A nanobody against an FHA domain-containing protein from Chloroflexota

A tryptophan on a short helix is the most distinctive residue of this site, which otherwise consists mainly of strands and glycine-containing loops. The target is an FHA domain-containing protein from Chloroflexota, possibly just one domain of it, and the binder is a 113-residue nanobody. All structures here are computed, and each mutation's effect is inferred from the predicted interface rather than measured.

Target sequence: MIALSSLHDIVAACANAAPLGIGGLAGLLGLFSRRRSPRAPAAYLLIGGKRFPLNEPIRLGRTSWYRITGKSVADLAEDHAEIFRAPDGMWEARLLEGEHMFVDGRRSRHNRLRSGATISLGKSQQVVFQFVLQN

Starting nanobody: QVQLQESGGGLVQPGGSLRLSCAASGTSVSINTMGWYRQAPGKERELVASISSDGRKYYAESVEGRFTISRDNVKNTLYLQMNSLKPEDTAMYYCRDLTTMSWGQGTQVTVSS

Computed backbone of the complex, before any changes:
């Protein structure tokens, strides 16, 4: 017996009369909505222990870092790097105006991001954050 | 509240060794990414070594092969073993929790010929 909620009922009783009755229709729409919208993992940056959702590409640099953290860091460019979702659905980081970026300790100008990756910017690597995918 | 307390610095001759310790509270050295930074006089603070939650280690090129980062999860303590010390390693050394961006107070290392 499938517990389809509501109502109508559904529902399990679809075998009943031609009935996808009213409850069956409502339940079907609920199931249909869930199937048509599979949950993508939420992406965010973890900066100083706080989550910053990634709903669209973000550029990180001197002004945005100061806005997020209250700290000025001399070796950041104004548009230092970008975190973005590539056309294949993978998240990536790349340098824009900045000269130094590190992903999991390796200097890189462009890199794919795995969940849990630690990214740092600037030669001294004082700017540090993590990329996280959460189910 | 995260607290990080460094110890183990001191004066040492070139070629000598020191082990720095960072006792942590309010955070976990086994779960968070942890790092050691240093700041020589007149220079900016720079990352020397880090260890991620999954145990991956990074070393600055200037210390690779001479320094080793490690941690003791029971004591909740981060370590930096520094071998073959050179005068250019002279600096204030800071422990940092890279996940929370919390700093320790620092411990001085002086390598003097």
């Amino acid at each position: 017996m499938i517990a389809l909620s509501s109502l109508h009922d559904i529902v399990a009783a679809c075998a009943n009369a031609a009935p996808l009755g009213i409850g069956g229709l409502a339940g079907l729409l609920g199931l249909f909505s869930r199937r048509r919208s599979p949950r993508a993992p939420a992406a965010y940056l973890l900066i100083g222990g706080k989550r910053f959702p990634l709903n669209e590409p973000i550029r990180l640099g001197r002004t945005s870092w100061y806005r997020i953290t209250g700290k000025s860091v001399a070796d950041l460019a104004e548009d230092h790097a970008e975190i973005f979702r590539a056309p294949d659905g993978m998240w990536e980081a790349r340098l824009l105006e900045g000269e130094h970026m590190f992903v999991d300790g390796r200097r890189s100008r462009h890199n794919r991001l795995r969940s849990g990756a630690t990214i740092s910017l600037g030669k001294s690597q004082q700017v540090v954050f993590q990329f996280v995918l959460q189910n | 509240q995260v607290q990080l307390q460094e110890s183990g610095g001191g004066l040492v001759q070139p070629g000598g060794s020191l082990r720095l310790s960072c006792a942590a509270s309010g955070t976990s050295v086994s779960i968070n990414t942890m790092g050691w930074y240093r700041q020589a006089p007149g220079k900016e603070r720079e990352l020397v070594a880090s260890i991620s939650s999954d145990g991956r280690k990074y070393y600055a090129e200037s210390v690779e092969g001479r320094f080793t980062i490690s941690r003791d999860n029971v004591k909740n303590t981060l370590y930096l073993q520094m071998n073959s010390l050179k005068p250019e390693d002279t600096a204030m050394y800071y422990c940092r929790d890279l996940t929370t961006m919390s700093w320790g107070q620092g411990t001085q290392v002086t390598v003097s010929s």

Residues are numbered sequentially along each chain, not by an antibody scheme.

Trial 1. D54E and T99P are made together. In the binder's CDR2, Asp54 forms a salt bridge with target Arg114, while in CDR3, Thr99 pairs its backbone with target Gly49 and hydrogen-bonds to Gln130. The variant is expected to be a much weaker binder than the start. It has no reliable docked position. Proline lacks a backbone NH and could disrupt the pairing, but the longer acid at 54 may share the blame.

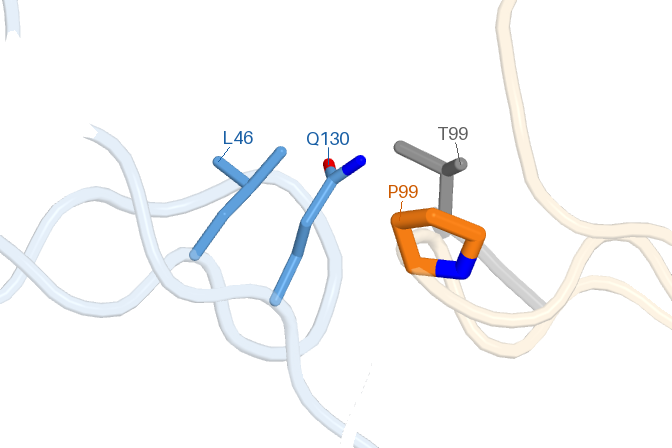
T99P near target Leu46 and Gln130, with the old side chain in gray, the new one in orange and target residues in blue. Only one of the repeated predictions is pictured each time, with dashes for its possible hydrogen bonds; the description keeps to bonds found in a majority of the models.

Trial 2. T99S, on its own, changes the same threonine beside target Gly49 and Gln130. Much weaker binding is again expected, and the model cannot place the nanobody with confidence. Serine keeps the hydroxyl and loses only a methyl group, which suggests that threonine's branched shape matters.

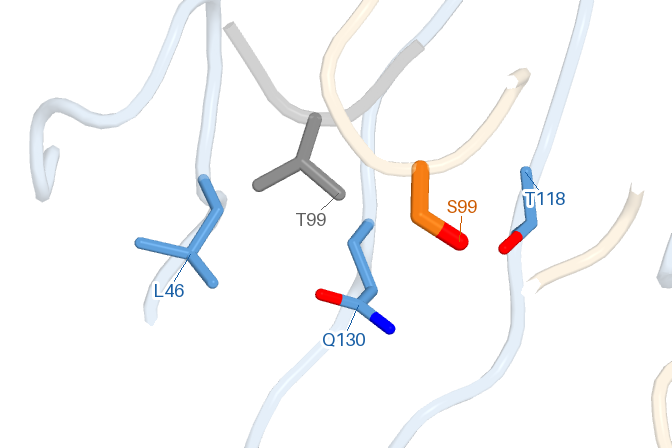
T99S with target Leu46, Thr118 and Gln130.

Trial 3. R56E reverses a charge in CDR2, where Arg56 rests against target Asp104 and forms a salt bridge with it, despite lying near the positive Arg114. The prediction is for a far weaker binder. No trustworthy complex emerges, probably because glutamate replaces attraction to Asp104 with repulsion.

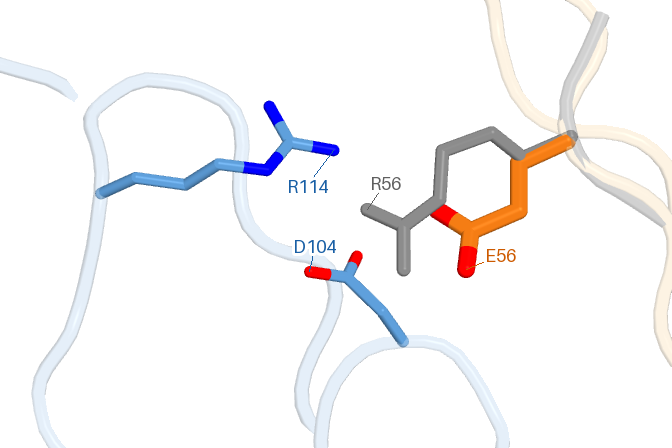
R56E laid onto the earlier design's pose, with target Asp104 and Arg114.

Trial 4. T99K puts a long, positive side chain in place of the threonine that bonds to target Gly49 and Gln130. This design is expected to bind much more weakly. Its placement is uncertain, but lysine, like serine, lacks the branch near the backbone that helps hold a chain extended.

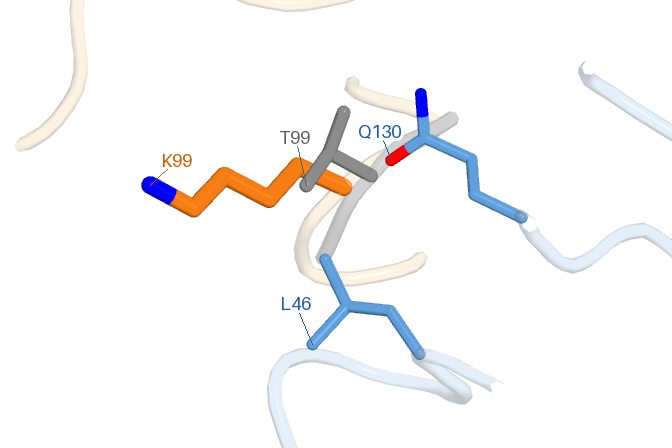
T99K laid onto the earlier design's pose, with target Leu46 and Gln130.

Trial 5. S52T is combined with T99V. Ser52, in CDR2, has no consistent contact with the target, and Thr99 still bonds to target Gly49 and Gln130. The result is expected to be a stronger binder and becomes the best design so far, so both mutations carry forward. Thr52 makes no lasting contact either, whereas Val99 lies against target Leu46 and Gln130 and pairs its backbone with Gly48 as well as Gly49. Valine's nonpolar branch plausibly suits this strand-like pairing, although its contribution cannot be separated from that of S52T.

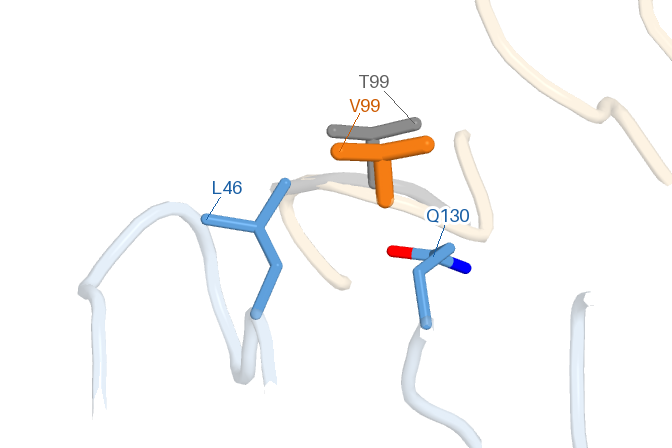
T99V with target Leu46 and Gln130.

Trial 6. M101D replaces a CDR3 methionine that nestles against target Gly48, Trp65 and Val128. A far weaker binder than the best design so far is expected. Asp101 finds a salt bridge with target Lys71, but the methionine's packing disappears, as does the backbone bond from binder Val99 to Gly48. The ion pair apparently cannot pay for putting a charge on this greasy patch.

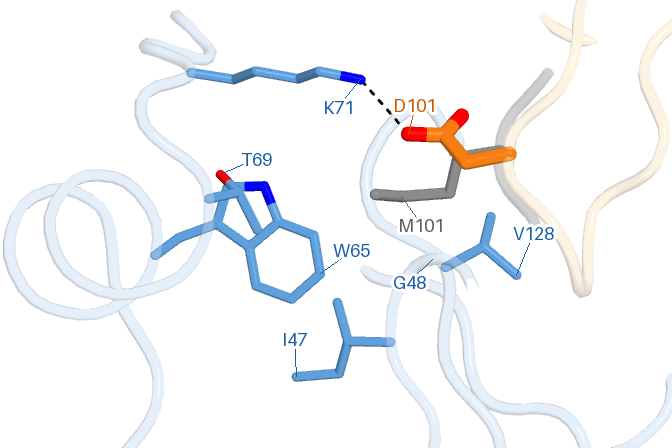
M101D with target Ile47, Gly48, Trp65, Thr69, Lys71 and Val128.

Trial 7. L98I swaps in an isomer of CDR3's Leu98, which leans on target Val128 and hydrogen-bonds through its backbone to Gln130. The expected binding is much weaker. With no dependable model of the complex the cause is uncertain, but moving the branch closer to the backbone may spoil a close fit.

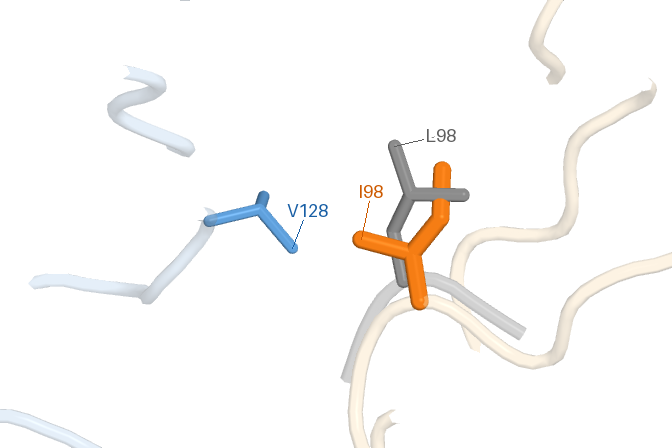
L98I with target Val128.

Trial 8. R56H and T100N come together. Binder Arg56 holds target Asp104 through packing, a salt bridge and a hydrogen bond to its backbone, while Thr100 in CDR3 only grazes target Gly48 and Gly49. The pair is expected to make a far weaker binder, and no convincing docking results. Histidine is shorter than arginine and mostly neutral, so a lost grip on Asp104 would fit trial 3, though T100N may contribute.

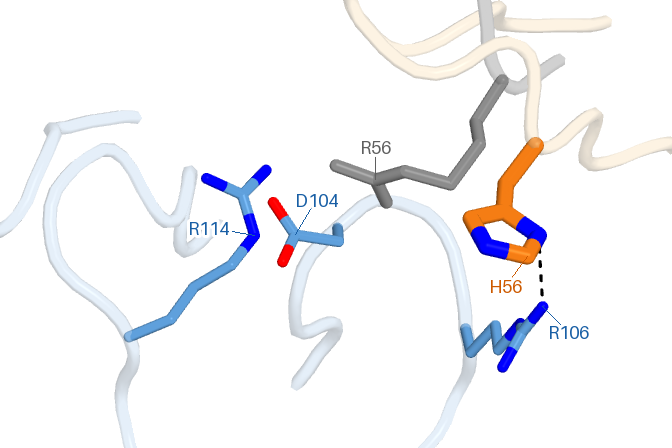
R56H with target Asp104, Arg106 and Arg114.

Trial 9. D54N accompanies L98R. Binder Asp54 by now has no persistent target contact, and Leu98 touches target Val128 and Gln130. Here the expectation is a much weaker binder. Asn54 stays out of contact, and Arg98 still reaches Val128 but loses the backbone bond to Gln130. Binder Val99 also leaves Gln130, and Arg56 loses its salt bridge to Asp104 and ends up near the positive target Arg106. Either change in charge could have unsettled the interface.

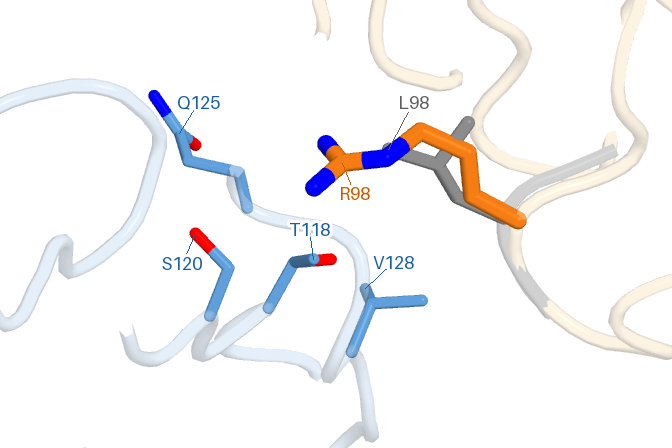
L98R with target Thr118, Ser120, Gln125 and Val128.

Trial 10. M101L changes the methionine lying against target Gly48, Trp65 and Val128. The leucine version is expected to be a stronger binder and takes over as the best design so far. Leu101 keeps the same neighbors, while binder Thr33 loses a hydrogen bond to target Thr118 and Val99 no longer presses against Gln130. The contacts alone do not explain the gain, but a less flexible hydrophobic side chain may settle into the patch more readily.

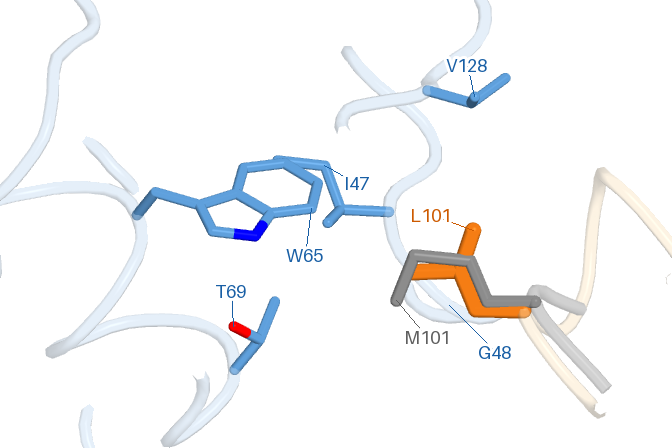
M101L with target Ile47, Gly48, Trp65, Thr69 and Val128.

Trial 11. T100Q lengthens the binder residue that brushes target Gly48 and Gly49. The variant is expected to bind about as well as the best design so far, and is not kept. Gln100 is just as peripheral, which probably explains the tolerance. Binder Leu98 loses its backbone bond to target Gln130 without evident cost.

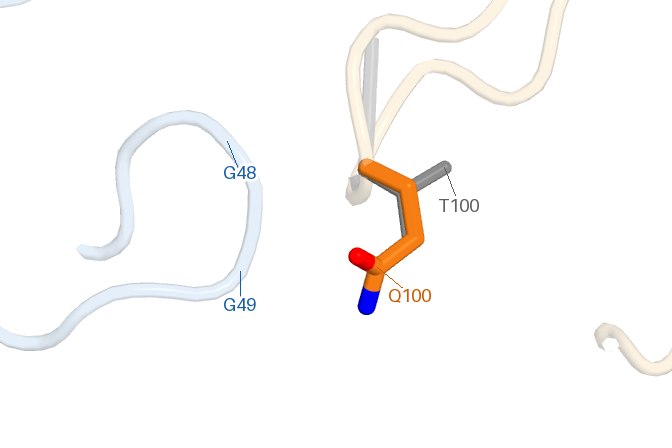
T100Q with target Gly48 and Gly49.

Trial 12. Y58S is paired with L98Y. Tyr58, in CDR2, covers target Gly105, and Leu98 meets target Val128 and Gln130. Together the mutations are expected to give a weaker binder. Ser58 scarcely reaches Gly105. Tyr98 contacts target Thr118 and Val128, and binder Tyr37 gains packing against Gln125, but the backbone bonds from position 98 to Gln130 and from Val99 to Gly48 are gone. Uncovering the glycine or crowding CDR3 could each account for the decline.

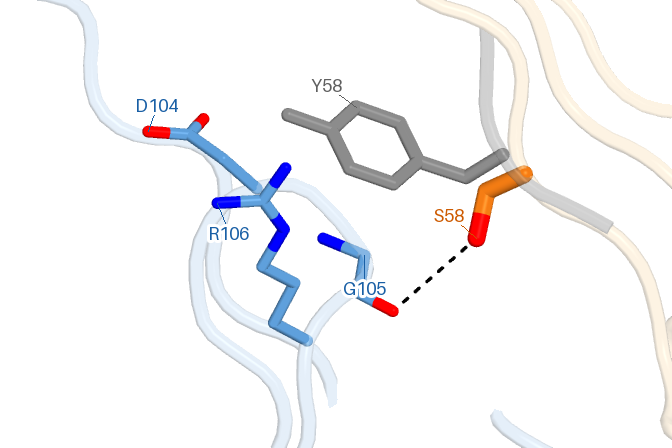
Y58S with target Asp104, Gly105 and Arg106.

Trial 13. V99Q replaces the valine whose backbone pairs with target Gly48 and Gly49. Binding is expected to be weaker. Gln99 keeps only the bond to Gly49, and binder Arg56 comes close to the like-charged target Arg114. As with serine and lysine, losing the branch next to the backbone seems to make the pairing harder to hold.

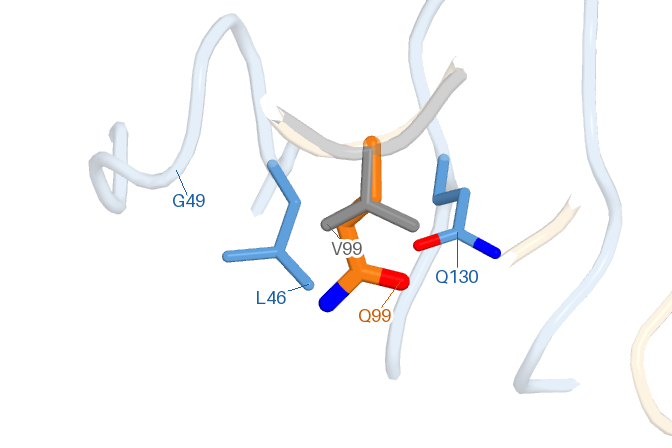
V99Q with target Leu46, Gly49 and Gln130.

Trial 14. T33W puts a large ring in CDR1, where Thr33 makes only glancing contact with target Thr118. This is expected to be a stronger binder, and it becomes the best design so far. Trp33 spreads across target Thr118, Val128, Phe129 and Gln130. Covering strand surface that threonine could not reach likely outweighs the loss of binder Leu98's backbone bond to Gln130.

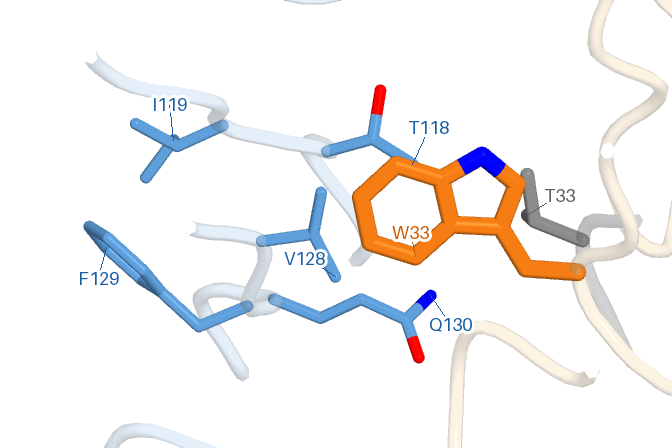
T33W with target Thr118, Ile119, Val128, Phe129 and Gln130.

Trial 15. L98F and V99A alter adjacent CDR3 residues: Leu98, which sits against target Val128, and Val99, which pairs with target Gly48 and Gly49. The double mutant is expected to be a weaker binder. Phe98 still touches Val128, but Ala99 loses the bond to Gly48. That loss accompanied both an aromatic residue at 98 and an unbranched one at 99 in earlier trials, so either mutation could be responsible.

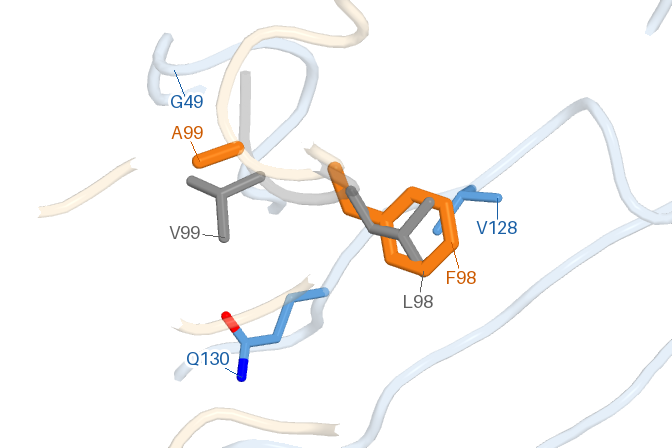
V99A and L98F with target Gly49, Val128 and Gln130.

The best design overall is that of trial 14, carrying T33W, S52T, T99V and M101L. Its modelled interface is confident, and it is expected to be a much stronger binder than the start.

Final nanobody: QVQLQESGGGLVQPGGSLRLSCAASGTSVSINWMGWYRQAPGKERELVASITSDGRKYYAESVEGRFTISRDNVKNTLYLQMNSLKPEDTAMYYCRDLVTLSWGQGTQVTVSS

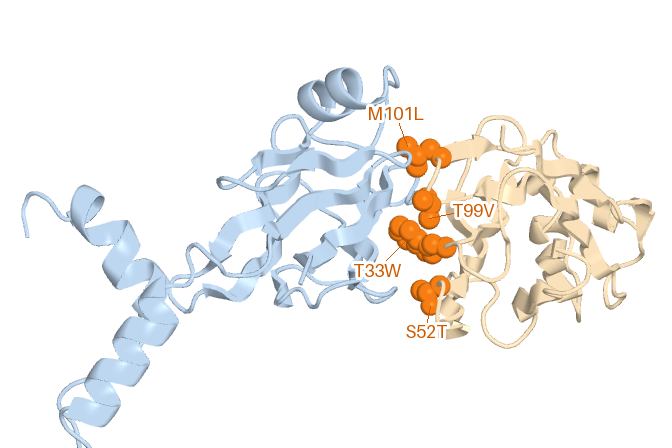
The final complex, with the target in pale blue, the binder in pale orange and side chains that differ from the start as orange spheres.

For this target, the predictions favor a CDR3 that pairs its backbone with Gly48 and Gly49, flanked by hydrophobic packing. On the binder, that means a small branched residue such as valine at 99, leucine at 98 against Val128, and leucine at 101 against Gly48 and Trp65. They also favor tryptophan at 33 across the strands, and arginine at 56 facing Asp104. Tyr58 covers Gly105 but was never changed alone, and position 100 tolerates glutamine. Binder Tyr37, Arg45, Glu46, Leu47 and Arg96 hold the target loop from Ser124 to Gln126 and remain untested. The predictions argue against an acid at 56 or 101, unbranched residues at 99 and isoleucine at 98. Proline at 99, histidine at 56 and bulkier residues at 98 also look unfavorable, though each was tried only alongside another mutation.